Side-chain edits in a nanobody against a DUF3768 protein

The target is a bacterial DUF3768 domain-containing protein.

Target sequence: MPETDTTTETSAEATLIAAQNDAFRKSITDGATPKTPSGQVVVTQAVQSMGDAFVLDALRTVAAFDTFTEDNDPWGDHCFGAPEVNGVKLFWKIDLYDLDYEFGSEAPADPDRTRRVLTIMLPQDY

Starting nanobody sequence: EVQLVESGGGVVQPGGSLRLSCAASGFTINRYSMYWYRQAAGIERELIASIDRGGTEGYADSVKGRFTISRDNSENTMYLQMNSLRAEDTGLYYCVKLAFRLLSPLLGRATLHWGQGTLVTVSS

Modelled complex:
């Protein structure tokens, strides 16, 4: 009989990436940005058009996000979430790039060779 | 270079008042939404006051009626007037600037700039 495998098991590399993603995400509101892990935060026009107060609430909610499960984070790397902010569903994601933000990182678990882009968007922007 | 320097913190008895200042350099303060945050020991940072580009003020329920945010554009400085201080107001107070830079018609870079903080201690 084929052995049932869970595709949601966390690798050592994914665990290290998750810790770096968490550190970066939490830093977006705490004033220590950007050091290591280094990166930037972008918002879609749709999110920005909801106003500065909404964007700040979104940043705070994303920074505090901690509800990862096997269903919503199957690779265990903490790269996506779908919180609600003031009754509005948002998506956020982190993409890992090389130092020039040109291509994907060739060493994603090495924060000195990786740059992060955290994107906050509405579901319609996805 | 953007810099935010808070001052005016100190030790005060309950019921007392303090006025915090945030001196800004590298940008014109009235062109951005500005915020005050505070952080008590072991607690997440709390947004307590805001002023947007049009001058509209916002306050956390915990400080409404006691704290007033303002700015003086000629001095490029934001203020927080804190009255009727309570022990629960003890913490490190930060001045924060939210800025956006368009990267495309559909995407903007969001940046928070933080000051170093000024300590407020409310104790008898």
């Amino acid at each position: 009989m084929p052995e049932t495998d869970t595709t949601t098991e966390t690798s050592a590399e994914a665990t290290l990436i998750a810790a770096q993603n968490d550190a970066f995400r939490k830093s977006i509101t705490d004033g220590a940005t950007p050091k290591t892990p280094s990166g930037q935060v972008v918002v879609t026009q749709a999110v920005q058009s909801m106003g500065d107060a909404f964007v700040l609430d979104a940043l705070r909610t994303v920074a505090a996000f901690d509800t990862f499960t096997e269903d919503n984070d199957p690779w265990g790397d903490h790269c996506f979430g779908a919180p609600e902010v003031n009754g509005v569903k948002l998506f956020w994601k982190i993409d890992l790039y090389d130092l020039d933000y040109e291509f994907g990182s060739e060493a994603p678990a090495d924060p000195d060779r990786t740059r992060r882009v955290l994107t906050i968007m509405l579901p319609q922007d996805y | 270079e953007v810099q935010l320097v808070e001052s005016g913190g100190g030790v005060v008895q309950p019921g007392g008042s303090l006025r915090l200042s945030c001196a800004a350099s590298g940008f014109t303060i009235n062109r951005y939404s500005m915020y005050w945050y505070r952080q008590a020991a072991g607690i997440e940072r709390e947004l307590i006051a805001s002023i947007d580009r049009g001058g509209t003020e916002g306050y956390a329920d915990s400080v409404k009626g006691r704290f007033t945010i303002s700015r003086d554009n000629s001095e490029n400085t934001m203020y927080l007037q804190m009255n009727s201080l309570r022990a629960e107001d003890t913490g490190l107070y930060y001045c924060v600037k939210l800025a956006f830079r368009l990267l495309s018609p559909l995407l903007g870079r969001a940046t928070l700039h933080w000051g170093q903080g000024t300590l407020v201690t409310v104790s008898s």

All structures and effects on binding below are computed predictions, not measurements.

Step 1 is L107P, in the binder's CDR3 loop. Its predicted affinity is lower than that of the incumbent, the best design so far, which here is the starting sequence. Leu107 rests against Thr44 in a target strand, whereas the proline variant cannot be placed reliably. Proline restricts the backbone and may distort this stretch of the loop.

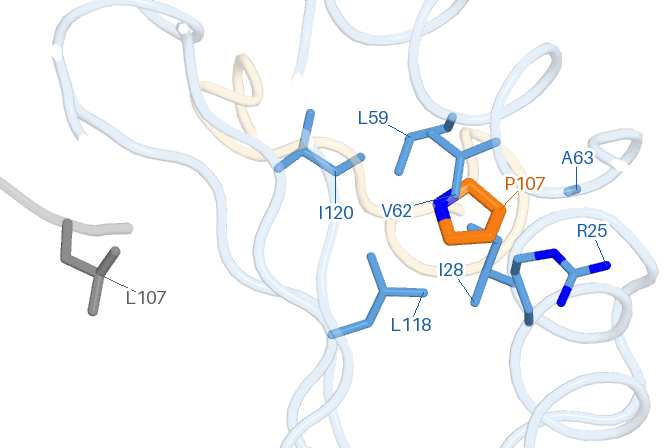
L107P overlaid on the incumbent's pose, with the old side chain gray, the new one orange and target residues, including Ile28, Leu59 and Leu118, blue. The close-ups each come from a single predicted structure, whose polar contacts are dashed; only those that persist from model to model count as bonds in the text.

Step 2, R109G, is predicted to loosen binding. The binder's Arg109 lies against target Gln40, and with glycine no dependable complex emerges. Both the missing side chain and a floppier loop could contribute.

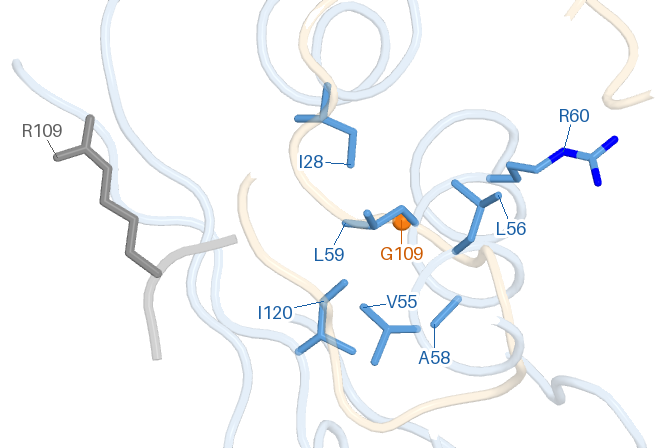
R109G overlaid on the incumbent's pose, with target residues including Ile28, Leu56 and Leu59.

In step 3, the G108D variant is expected to perform worse than the incumbent. The binder's Gly108 makes a main-chain hydrogen bond with target Val43, while the variant's placement is uncertain. A charged group may be hard to accommodate so close to this largely nonpolar strand.

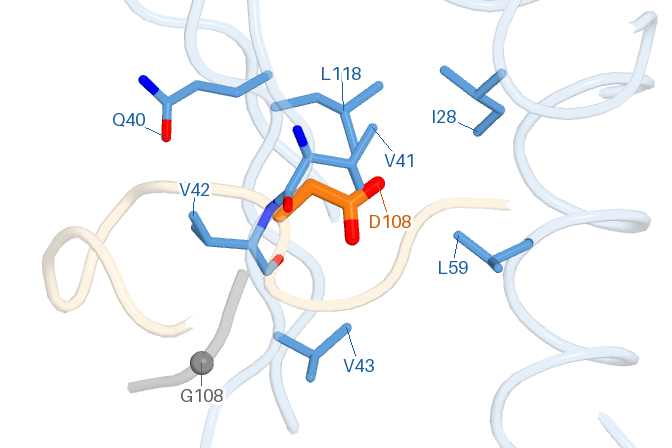
G108D overlaid on the incumbent's pose, with target residues including Val41, Val42 and Val43.

Step 4, S33N in CDR1, shows a computed loss of affinity. The binder's Ser33 touches target Asp52 and hydrogen-bonds to it, but asparagine leaves the binding mode unresolved. Its longer amide may fit that carboxylate less well than a short hydroxyl does.

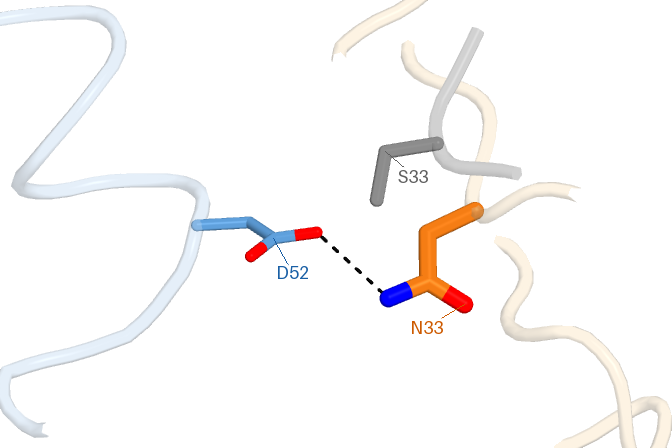
S33N beside target Asp52.

Step 5, L107G, is classed as affinity-reducing in the prediction. Glycine removes the side chain that meets target Thr44, and no trustworthy arrangement remains. Together with the proline result, this suggests that leucine supplies useful packing, a suitable backbone shape, or both.

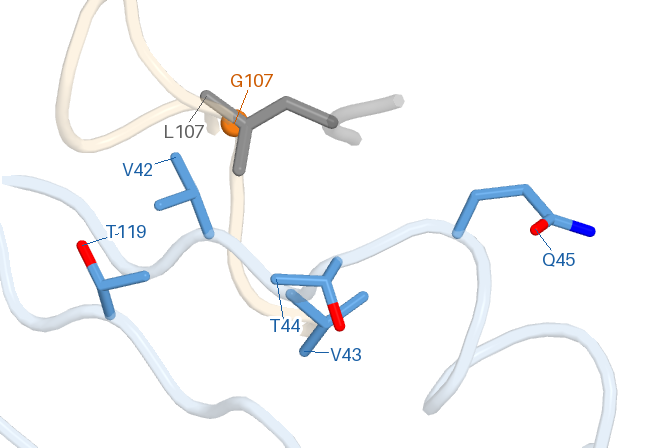
L107G overlaid on the incumbent's pose, with target residues including Val42, Thr44 and Gln45.

Step 6 pairs F100W with L103T, and the modelled affinity is lower than the incumbent's. In CDR3, Phe100 nestles against target Val43, Gln48 and Val55, while Leu103 only grazes target Val42. The variant's contacts are uncertain. Tryptophan may be too bulky here, but the two edits cannot be judged separately.

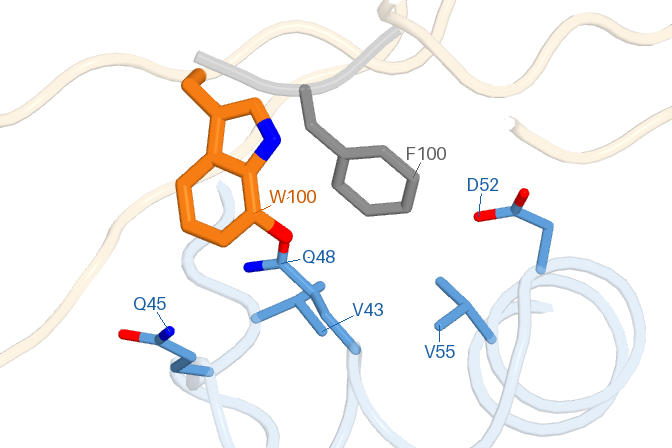
F100W among target Val43, Gln45, Gln48, Asp52 and Val55.

Step 7 puts Y35R into CDR1 and is predicted to weaken binding. The binder's Tyr35 leans on Leu56 in a target helix, and the arginine variant finds no convincing fit. A charged side chain is probably a poor partner for that leucine. The starting design remains the incumbent.

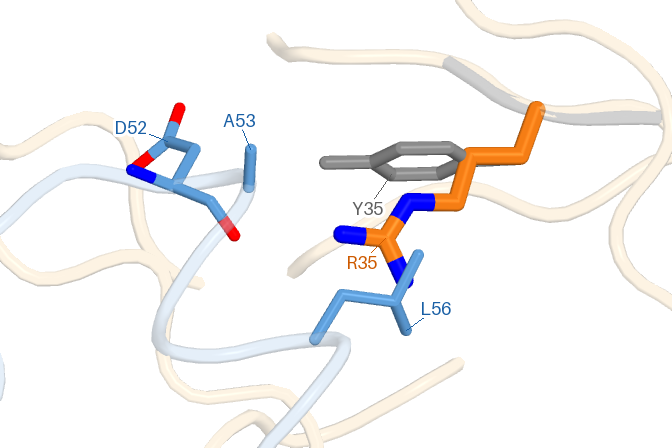
Y35R overlaid on the incumbent's pose, with target Asp52, Ala53 and Leu56.

Step 8 combines Y35P and A110V, and the variant is predicted to perform far better than the incumbent. The binder's Pro35 still touches target Leu56. Its Val110 keeps alanine's main-chain hydrogen bond to target Val41 and adds packing against target Val43 and Leu59. Elsewhere, binder Leu98 gains contact with target Leu56, while binder Leu47 and Leu112 let go of target Arg60 and Thr29, respectively. Valine plausibly fills a hydrophobic space between strand and helix, although neither edit can take the credit alone. Both are carried forward.

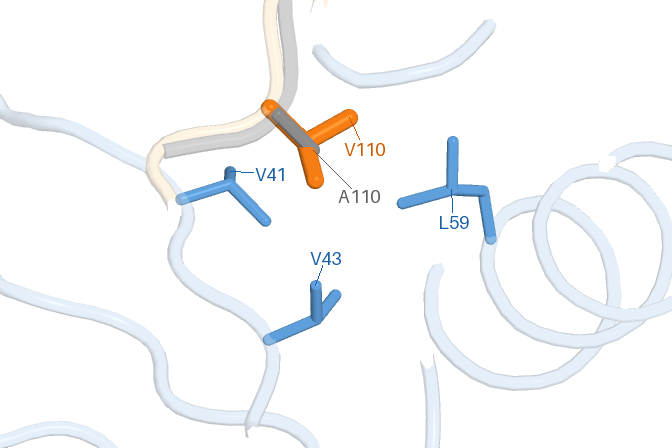
A110V with target Val41, Val43 and Leu59.

In step 9, the binder carrying V110T shows a large predicted loss of affinity against the new incumbent. Valine's contacts with target Val41, Val43 and Leu59 give way to an ill-defined complex. Threonine has nearly the same shape but swaps a methyl for a hydroxyl, so the likely cost is burying a polar group among nonpolar ones.

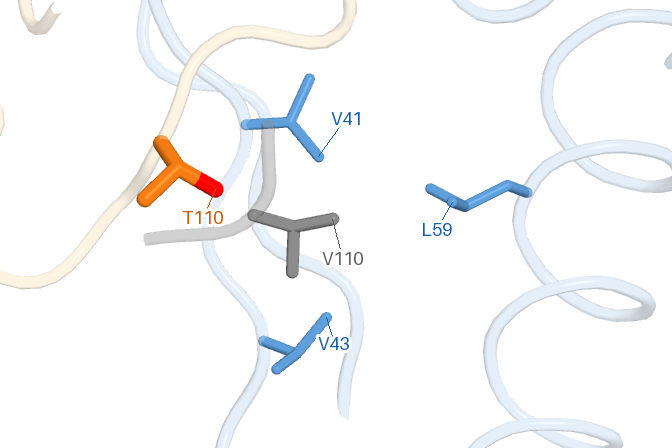
V110T overlaid on the incumbent's pose, with target Val41, Val43 and Leu59.

Step 10, L112Y, is computed to be strongly affinity-reducing. In the incumbent, Leu112 of CDR3 sits against target Ile28 and Leu59, both in helices. The tyrosine variant cannot be positioned with confidence, perhaps because its long ring and polar tip do not suit this aliphatic patch.

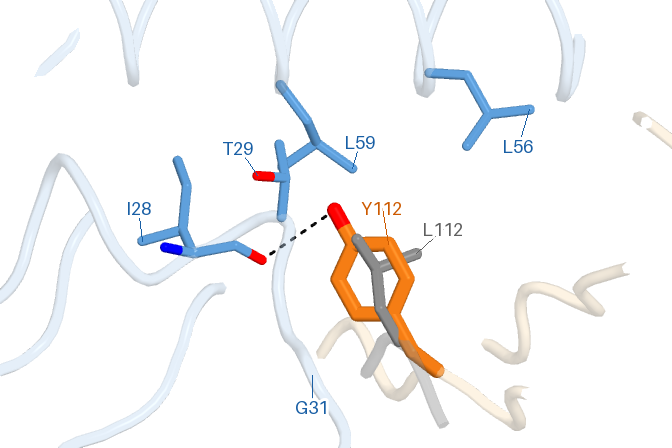
L112Y with target residues including Ile28, Thr29, Leu56 and Leu59.

Step 11 is G108S, and its predicted affinity is higher than the incumbent's. The binder's Ser108 retains the main-chain bond to target Val43 and adds hydrogen bonds to target Gln45 and Gln48. Set beside the aspartate of step 3, this suggests there is room for a side chain that is small, neutral and able to pair with glutamine. G108S is kept.

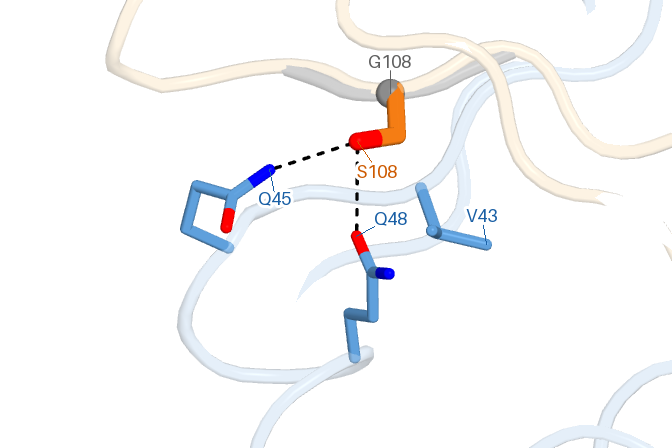
G108S with target Val43, Gln45 and Gln48.

In step 12, introducing L107V and L112N is expected to loosen binding greatly. The incumbent's Leu107 contacts target Thr44 and its Leu112 contacts target Ile28 and Leu59, but the variant yields no reliable interface. A polar amide on that hydrophobic patch is a reasonable suspect, though the shorter valine may also matter.

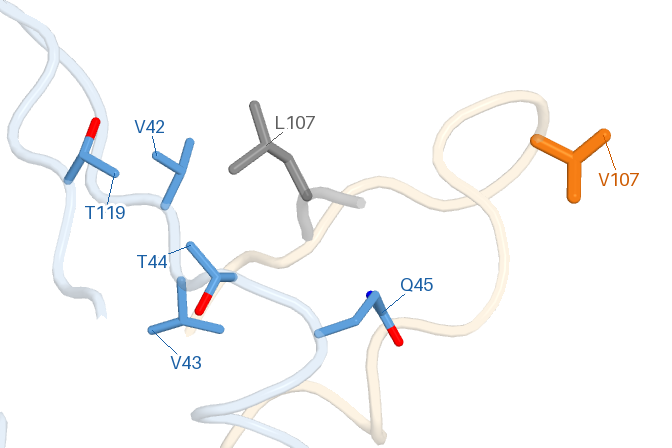
L107V overlaid on the incumbent's pose, with target residues including Val42, Thr44 and Gln45.

In step 13, the T56D variant is modelled as performing about on par with the incumbent. This CDR2 position makes no lasting contact with the target as either threonine or aspartate, which probably explains why the added charge matters little. The edit is not kept.

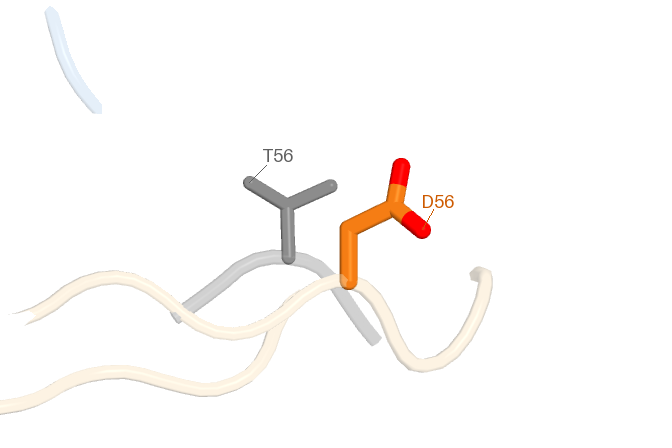
T56D on the binder, with no target residue near enough to draw.

Step 14, F100Y, shows essentially no change in predicted affinity. Tyrosine preserves the ring's packing against target Val43, Gln48 and Val55 and adds a hydrogen bond to target Asp52. An extra bond need not bring a gain, since it may only repay the cost of stripping water from its partners. The incumbent retains Phe100.

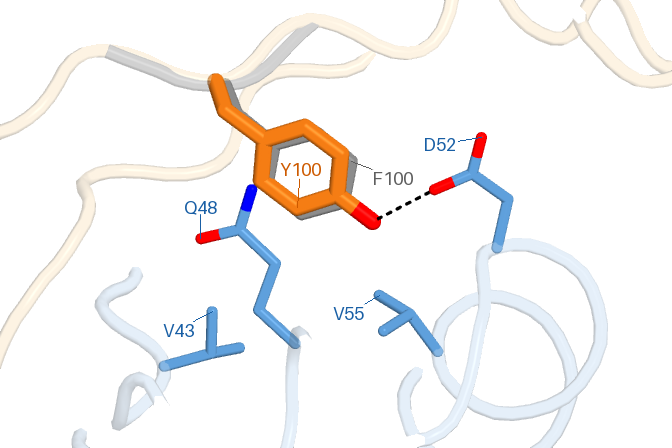
F100Y with target Val43, Gln48, Asp52 and Val55.

Step 15 joins L98D and S108T, a pair predicted to be strongly affinity-reducing. The incumbent's Leu98 lies against target Asp52 and Leu56, and its Ser108 bonds to target Val43, Gln45 and Gln48. How the variant would sit is unclear. The new aspartate could repel target Asp52, and threonine's methyl could crowd the strand, but their shares are unknown.

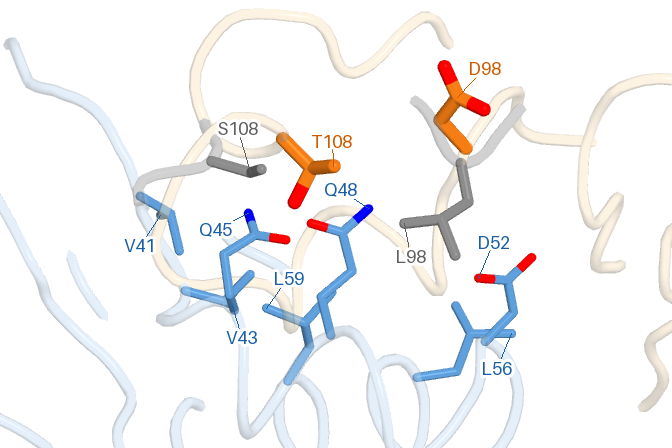
S108T and L98D overlaid on the incumbent's pose, with target residues including Val43, Gln48, Asp52 and Leu56.

Step 16 is S33T, and its computed affinity exceeds the incumbent's. Like serine, the binder's Thr33 touches target Asp52 and hydrogen-bonds to it, so the contacts do not explain the gain. Threonine keeps the hydroxyl that asparagine lacks, and its branching may help hold that group in place. S33T joins the incumbent.

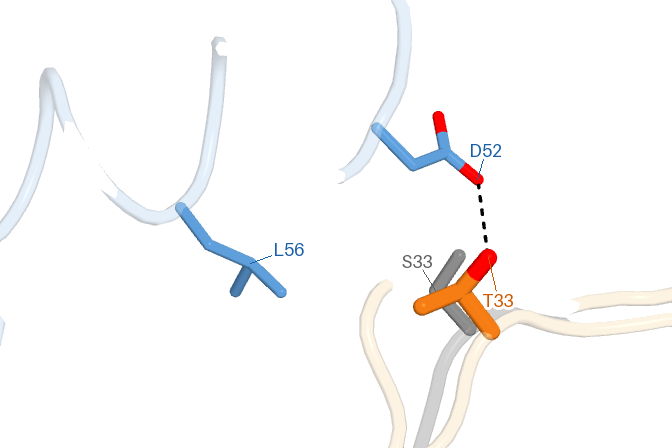
S33T with target Asp52 and Leu56.

In step 17, S108P is predicted to weaken binding sharply. Proline keeps a main-chain bond with target Val43 and rests against target Gln45 and Gln48, but serine's hydrogen bond to Gln48 is gone. The binder's Leu106 also loses its main-chain bond to target Gln45, suggesting that the rigid ring pulls the neighbouring backbone out of line.

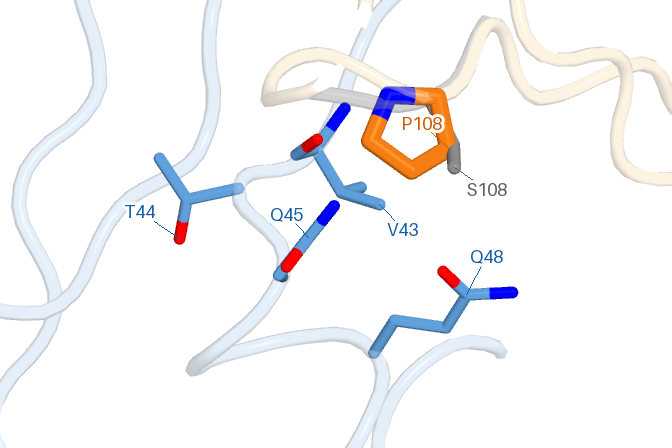
S108P with target Val43, Thr44, Gln45 and Gln48.

The best design overall is the incumbent from step 16. It carries S33T, Y35P, G108S and A110V, has a confidently modelled interface, and is predicted to bind far better than the start.

Final sequence: EVQLVESGGGVVQPGGSLRLSCAASGFTINRYTMPWYRQAAGIERELIASIDRGGTEGYADSVKGRFTISRDNSENTMYLQMNSLRAEDTGLYYCVKLAFRLLSPLLSRVTLHWGQGTLVTVSS

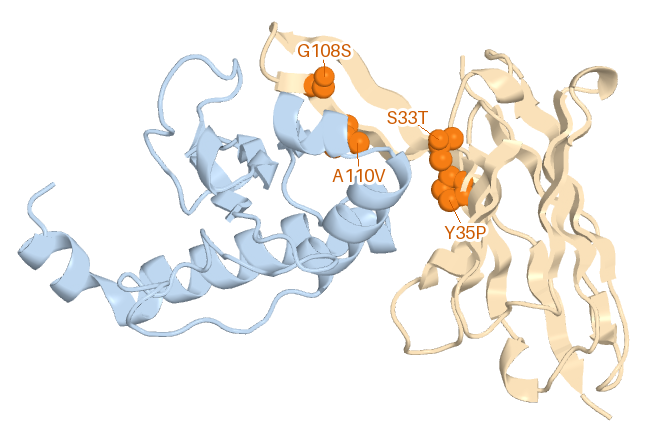
The whole final complex, with the target pale blue, the binder pale orange and the side chains that differ from the start as orange spheres.

Against this target, the predictions favor a CDR3 that runs along the target strand, with binder residues 106, 108 and 110 making main-chain bonds to target Gln45, Val43 and Val41. Within that stretch they prefer leucine at 107, a small hydroxyl side chain at 108 to reach target Gln48, arginine over glycine at 109, and nonpolar valine at 110. Facing the target helices, they favor binder Leu112 against Leu59, binder Leu98 and Pro35 against Leu56, and binder Thr33 bonded to Asp52. Either phenylalanine or tyrosine serves at binder position 100.

The predictions disfavor proline at binder positions 107 and 108, glycine at 107, aspartate at 108, asparagine at 33, arginine at 35, a polar group at 110 and a bulky ring at 112. Aspartate at 98, tryptophan at 100 and asparagine at 112 also look unpromising, though that evidence comes only from paired edits.